User: The target is ABM domain-containing protein from Acidimicrobiaceae bacterium, and the sequence may be one domain of it. The binder is a 92-residue minibinder. Everything said here about structure or binding is a model's output; none of it has been measured.
Target sequence: MIVLAGNITFDPERSDDMLAAVATVVEATRAEEGCLEYVIAADPLIAGQLNLFERWESDEHLGAHQKADHSRIFQRALGDCGMSGVSIERYDGASVTKLL
Starting binder: MSEERERELTEEFNRFFKELTDLVGEGPDNQEEEREAWKKMVEVAREIIKVMKDREEVRRYLSIVVFLYENIVKPYGDEEARELLEDLLREQ

Co-folded model of the target and the binder:
């Protein structure tokens, strides 16, 4: 099981276009096999920041996701919306306890 | 002088970044061109490491290079690309 967590920054003047692209990729990605969690959201305080949280069953599932058409379209949207920085960490082998 | 060189490198980086993401958005059949554009971004990033004084800005450019590697280049496998990235990250 893989967890990805972090943020992406982009041109805040492109927020409407960026968030439309986010909604599209999130909807498509949540339908993928092996997608356990997929969240991209605008930071409530920092204009031009997206916060990310993803969980994947395996590297193979994540690899398939990265090749998917909706993921490629999202990569183009990041370019179009002026992606300016990325801070993402990968966690392997984390234990999960469901509290509720 | 150094400020002018930094601006030139930034413009060059952004040009290859746009080229890469446009290719990615056209479809899955541009993998070789995508890898070449990414490798050009690595070359510009190497010059950025040498020239740019603001180390947080250097980190920011490197974060973009790593992100694009992980999402665009790595899934298709490319040993040369992996080695180029490792060499780049050792230089910072």
């Amino acid at each position: 099981m893989i967890v990805l967590a972090g943020n992406i920054t982009f041109d805040p003047e492109r927020s409407d276009d960026m968030l439309a692209a986010v909604a599209t990729v999130v909807e498509a990605t949540r339908a993928e096999e092996g997608c356990l969690e997929y969240v991209i959201a605008a930071d409530p305080l920092i204009a031009g920041q997206l916060n990310l949280f993803e969980r994947w069953e395996s590297d193979e599932h994540l690899g398939a996701h990265q090749k998917a058409d909706h993921s490629r379209i999202f990569q183009r949207a990041l370019g179009d919306c002026g992606m300016s920085g990325v801070s993402i960490e990968r966690y392997d082998g984390a234990s999960v306890t469901k509290l509720l | 002088m150094s400020e002018e060189r930094e601006r030139e490198l930034t413009e060059e980086f952004n040009r290859f970044f746009k080229e890469l993401t446009d290719l990615v958005g056209e479809g899955p059949d541009n993998q070789e061109e995508e890898r070449e554009a990414w490798k050009k971004m690595v070359e510009v990033a190497r010059e950025i490491i040498k020239v740019m004084k603001d180390r947080e800005e250097v980190r920011r450019y490197l974060s973009i290079v790593v992100f694009l590697y992980e999402n665009i280049v790595k899934p298709y496998g490319d040993e040369e690309a992996r080695e180029l990235l490792e060499d780049l990250l050792r230089e910072q």
Step 1 is the mutation F17Y, on helix 1 of the binder. How does it fare?

Expert: F17Y is predicted to be neutral, so the starting design remains the running best. F17 rests against the target's G79 and M83, and Y17 does the same. Around it, the salt bridge between the binder's K18 and the target's D80 disappears, and T21 moves from the target's Q75 to R76. Tyrosine is phenylalanine plus a hydroxyl, so a plausible reading is that the shared ring preserves most of what matters here.

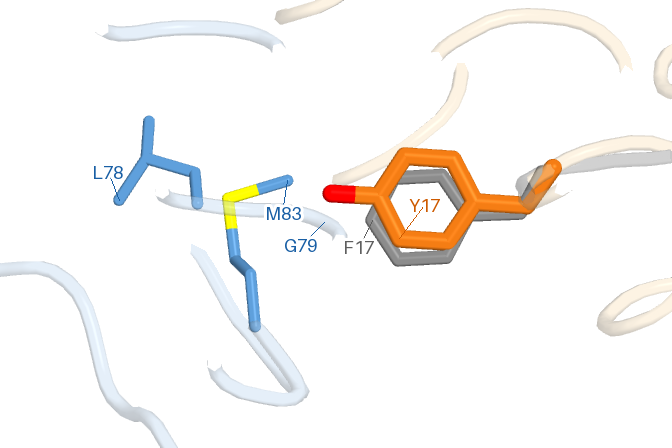
F17Y in close-up, with the old side chain gray, the new one orange and the target's L78, G79 and M83 blue. Dashes in these pictures mark polar contacts in a single prediction; only those that persist from model to model count as bonds in the text.

User: Step 2 is G27F, in the loop after helix 1. What does a large ring do there?

Expert: It makes no real difference to predicted affinity, and the running best stands. G27 has no side chain; it contributes a backbone H-bond to the target's R72. F27 gives that up and lies against the target's D69 and I73 instead. The salt bridge from the binder's D22 to the target's R76 is lost as well. Perhaps the new greasy contact with I73 roughly pays for the lost polar ones.

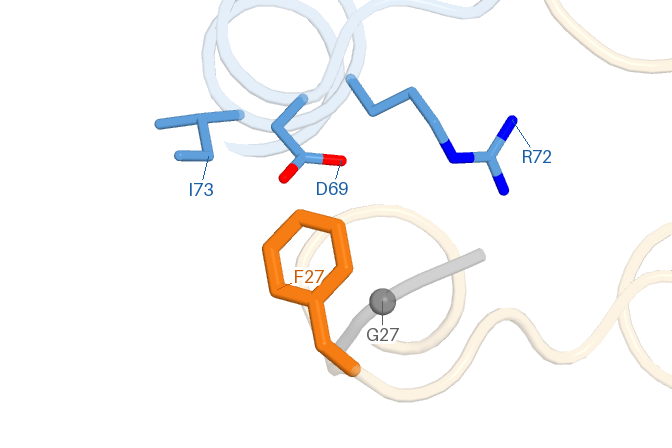
G27F in close-up, with the target's D69, R72 and I73.

User: Step 3 is T21L, on helix 1. Does the binder gain or lose?

Expert: It loses: T21L comes out behind in the prediction, and is not kept. T21 sits against the target's Q75 and G79. L21 still touches G79 but trades Q75 for R76, while the binder's F17 lets go of G79 and K18 loses its salt bridge with D80. Leucine is bulkier and wholly nonpolar, which may suit a spot beside polar Q75 and charged R76 less well than threonine does.

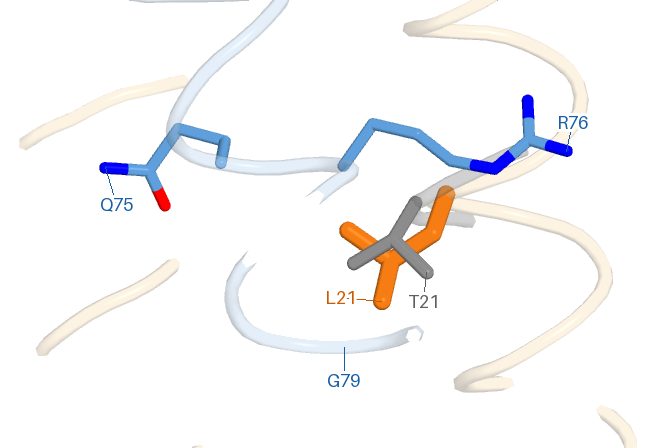
T21L in close-up, with the target's Q75, R76 and G79.

User: Step 4 joins two mutations, F67W+Y76H. F67 is on helix 3 and Y76 is in the loop that follows. What is the result?

Expert: A large predicted loss, so neither mutation is carried forward. F67 is surrounded by the target's I8, Q75, L78, M83, V86 and I88. W67 keeps the middle of that group but no longer reaches I8 or I88. Y76 lies on the target's K67 and H-bonds to R72; H76 has no lasting contact with the target. Tryptophan may simply be too large for the space phenylalanine fills, but the two changes came together, so the blame can't be divided.

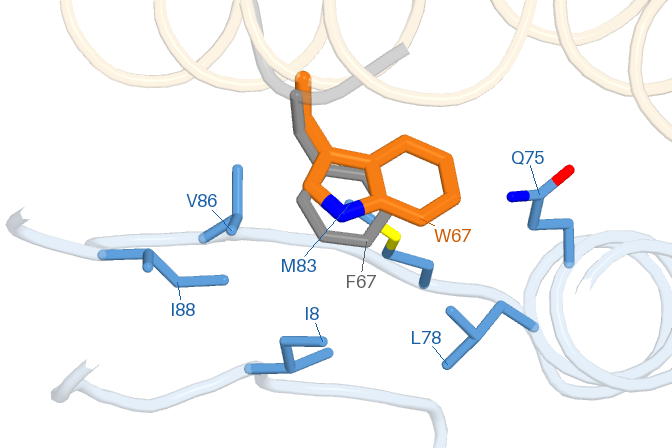
F67W in close-up, with the target's I8, Q75, L78, M83, V86 and I88.

User: Step 5 is D22K+V24W, both on helix 1. What happens?

Expert: This pair is also predicted to impair binding badly, and the running best is unchanged. D22 forms a salt bridge with the target's R76, though it also sits near D80, which carries the same charge. K22 only grazes R76. W24 still lies on the target's R72 and Q75, as V24 did, but the backbone H-bond from position 24 to R72 is gone. Swapping an acid for a base beside R76 turns attraction into repulsion, a likely part of the cost; how much the tryptophan adds is unknown.

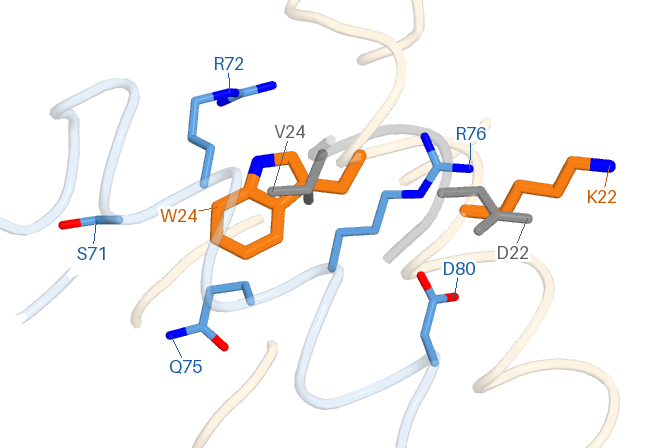
D22K+V24W in close-up, with the target's S71, R72, Q75, R76 and D80.

User: Step 6 returns to position 21 with T21I. Is isoleucine any different from leucine?

Expert: Yes, in the prediction: T21I is neutral where T21L was worse, though it brings no gain and is not adopted. The contacts hardly separate the two. I21 also trades the target's Q75 for R76 while holding G79, and the K18 salt bridge with D80 is lost again. One difference is that the binder's F17 stays on G79 this time. Isoleucine branches next to the backbone, as threonine does, so it may be the closer substitute.

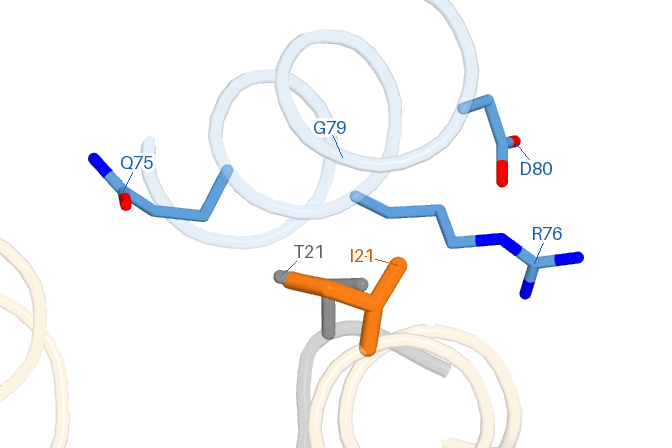
T21I in close-up, with the target's Q75, R76, G79 and D80.

User: Step 7 is F17W, at the position where tyrosine was tried. How does it compare?

Expert: F17W is predicted to be deleterious, unlike F17Y, and the running best stays put. W17 itself still covers the target's G79 and M83. The change shows next door: the binder's T21 leaves both Q75 and G79 and turns to R76. A reasonable inference is that tryptophan's extra bulk crowds its neighbor, where the slimmer tyrosine disturbed it less.

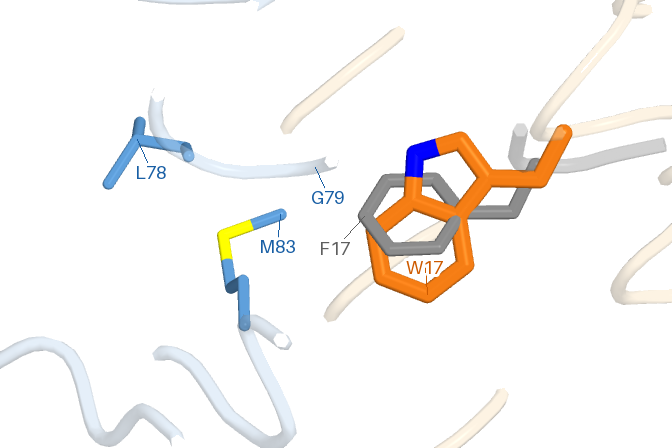
F17W in close-up, with the target's L78, G79 and M83.

User: Step 8 is V24A, which trims a side chain on helix 1. What is the predicted effect?

Expert: A predicted gain, so V24A is carried forward and the design containing it becomes the running best. V24 rests on the target's R72 and Q75 and makes a backbone H-bond to R72. A24 has only slight contact with either, and the D22 salt bridge with R76 drops out, but the neighboring G25 now makes a backbone H-bond to R76. The smaller side chain may let the helix backbone sit closer to the target's arginines.

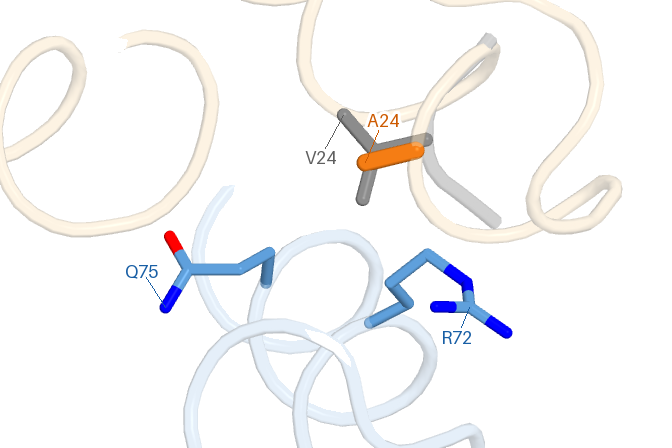
V24A in close-up, with the target's R72 and Q75.

User: Step 9 builds on that with G25E+I72E, one mutation on helix 1 and one on helix 3. Where does it land?

Expert: Far behind the running best in the prediction, so both are dropped. G25 had just gained its backbone H-bond to the target's R76, and I72 lies against the target's Q75. With glutamate at both places, the model can't settle either side chain with any confidence. Replacing greasy I72 with a charged residue probably costs packing, but no step tests either mutation alone.

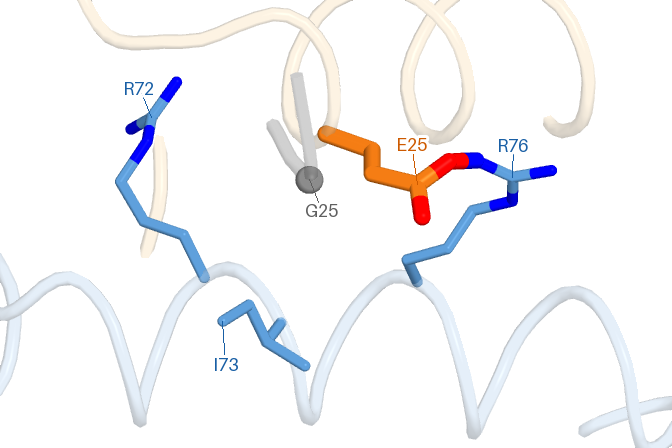
G25E in close-up, with the target's R72, I73 and R76.

User: Step 10 is F17N+F67Y, altering two aromatic positions at once. What does the model say?

Expert: Predicted affinity is about the same, and the running best holds. N17 loses steady contact with the target, where F17 had touched G79 and M83. Y67 keeps every neighbor F67 had and adds an H-bond to the target's Q75. The binder's L68 also comes to rest on M83. The tyrosine's new bond may offset what the asparagine gives up, though a combined result can't confirm that.

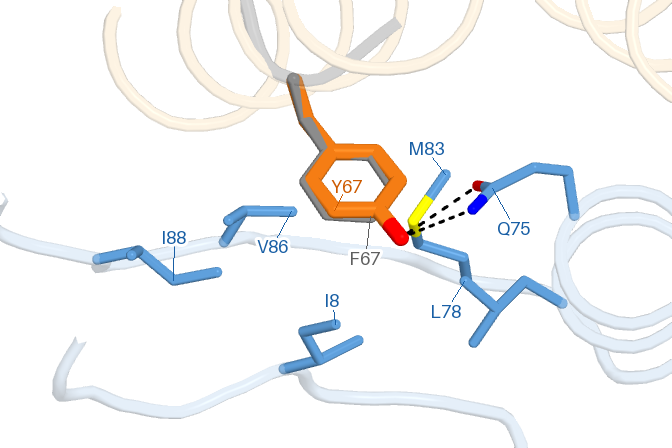
F67Y in close-up, with the target's I8, Q75, L78, M83, V86 and I88.

User: Step 11 is S63E, on helix 3. Does a longer, charged side chain matter there?

Expert: Not by much: S63E is predicted to be neutral, and is not taken up. The side chain of S63 H-bonds to the backbone of the target's V86 and touches that residue. E63 makes only faint contact with V86, and the binder's R60 loses its hold on S84. On contacts alone a loss might be expected, and they don't explain why none is predicted.

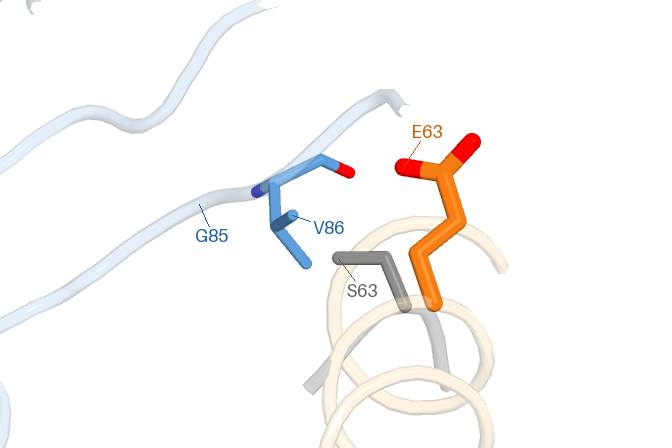
S63E in close-up, with the target's G85 and V86.

User: Step 12 is E26D+P75K, pairing the end of helix 1 with the loop after helix 3. How does the pair do?

Expert: It comes out behind in the prediction, and the running best is kept. D26 actually gains a salt bridge with the target's R76, which E26 only brushed. P75 sits on the target's Q66 and K67 and makes a backbone H-bond to K67; K75 instead uses its side chain to H-bond to the backbone of Q66, and still lies on K67. Meanwhile F67 loses Q75, and Y76 loses K67. Two lysines side by side repel, which may outweigh the new salt bridge, but the mutations weren't separated.

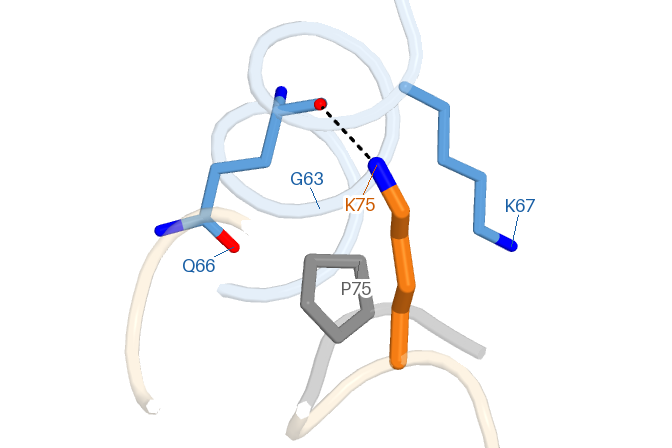
P75K in close-up, with the target's G63, Q66 and K67.

User: Step 13 is T21L+A24Q, so leucine returns at position 21 alongside a polar residue at 24. What is predicted?

Expert: A large loss, so the running best is untouched. L21 again swaps the target's Q75 for R76, and F17 again comes away from G79. Q24 lies on R72, and D22 recovers its salt bridge with R76, while K18 loses its own with D80. T21L was also unfavorable by itself in the starting design, so leucine is a suspect here; this step alone doesn't show what the glutamine contributes.

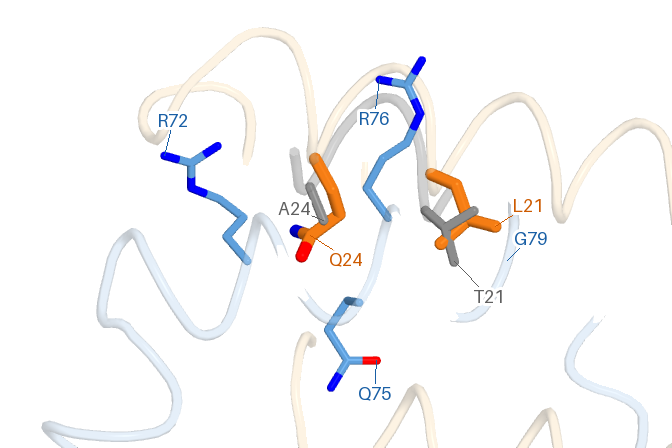
T21L+A24Q in close-up, with the target's R72, Q75, R76 and G79.

User: Step 14 is F17M+V73L, on helices 1 and 3. What comes of it?

Expert: The pair is predicted to improve binding, and both mutations join the running best. M17 makes only light contact with M83, less than F17 did. Neither V73 nor L73 steadily touches the target. The gains are on helix 3, where the binder's I64 reaches M83 and G85 and L68 reaches M83; a backbone H-bond from E70 to Q66 is lost. Removing the ring at 17 may free M83 for these greasy side chains, but the credit belongs to the pair.

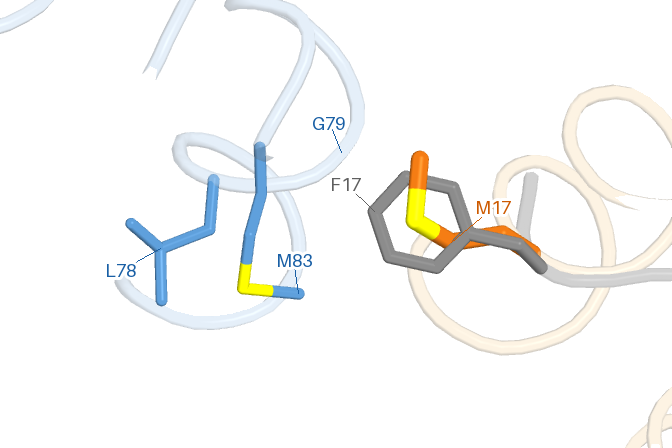
F17M in close-up, with the target's L78, G79 and M83.

User: Step 15 is N14D, further up helix 1. Does it register at all?

Expert: Hardly: N14D is predicted to be neutral, and the running best stays as it is. Neither N14 nor D14 has steady contact with the target. The model does show changes around the target's R72, which loses backbone H-bonds from A24 and G27 and the salt bridge from E34, while P28 moves against it. Those losses look costly, yet the outcome doesn't move, and the contacts don't say why.

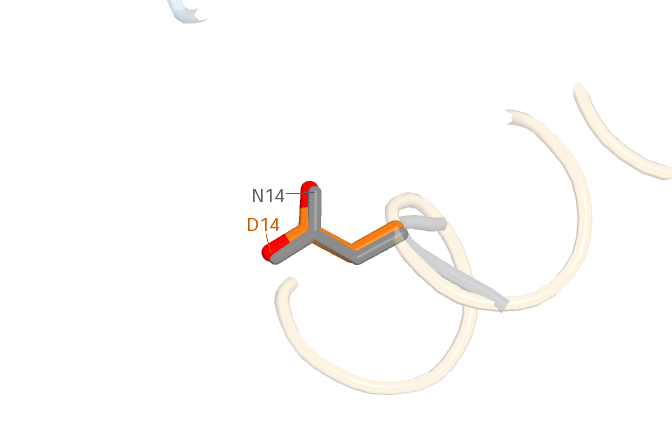
N14D in close-up, with no target residue near enough to be drawn.

User: Step 16 is A24Q without any partner. What does glutamine do by itself?

Expert: It is about level with the running best in the prediction, so alanine stays. A24 offers the target's R72 a backbone H-bond. Q24 replaces it with side-chain contact on R72 and Q75, and D22 regains its salt bridge with R76, but G25 loses its backbone H-bond to R76 and I72 leaves Q75. Gains and losses may roughly cancel. The result also suggests that glutamine alone doesn't account for the large loss seen with T21L+A24Q.

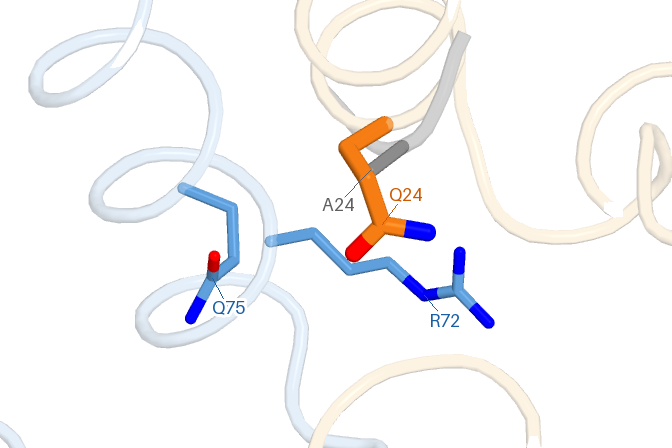
A24Q in close-up, with the target's R72 and Q75.

User: That was the final step. Which design is the overall best, and what does this target want from a binder?

Expert: The overall best is the starting design with V24A+F17M+V73L, and its predicted affinity is far higher than the starting design's.
Final binder: MSEERERELTEEFNRFMKELTDLAGEGPDNQEEEREAWKKMVEVAREIIKVMKDREEVRRYLSIVVFLYENILKPYGDEEARELLEDLLREQ

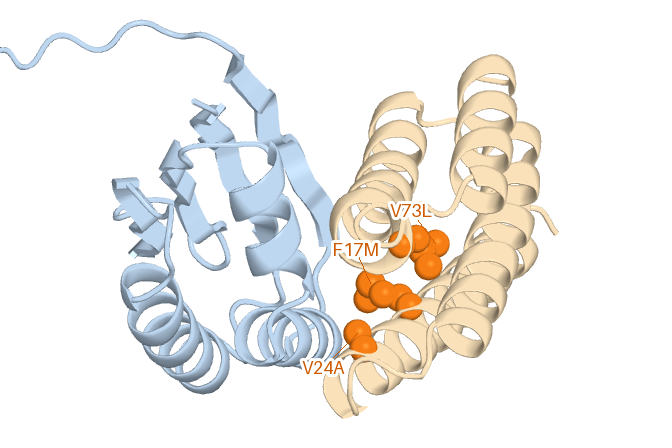
The whole final complex, with the target pale blue, the binder pale orange, and the side chains that differ from the start as orange spheres.

User: Which positions carry the interface, and what should each one hold?

Expert: The predictions favor a greasy center on helix 3. F67 sits among the target's I8, Q75, L78, M83, V86 and I88, joined by I64 and L68 at M83. Phenylalanine is kept there; tyrosine is tolerated alongside F17N, while tryptophan appears only in a pair that fares much worse. I72 is best left greasy, since the one glutamate tried there came with G25E in a large predicted loss.

On helix 1, slim side chains do better. At 24, alanine beats valine, glutamine matches alanine, and tryptophan was part of a poor pair. At 21, threonine or isoleucine is favored over leucine. At 17, methionine is part of a winning pair, tyrosine is neutral, and tryptophan is worse.

Around the target's R72 and R76, the model favors backbone H-bonds from A24, G25 and G27, plus acidic E34. Lysine at 22 looks risky, though it was tested only with V24W. Near K67, P75 and Y76 are worth keeping; their replacements were tried only in losing pairs. R60 and S63 H-bond to the backbone of S84 and V86, but S63 can change without predicted cost.

So the things to avoid are bulk on helix 1 where it faces the target, and probably added positive charge beside R76 or K67. A lost contact isn't a verdict by itself: the K18 salt bridge with D80 vanishes in neutral and losing steps alike.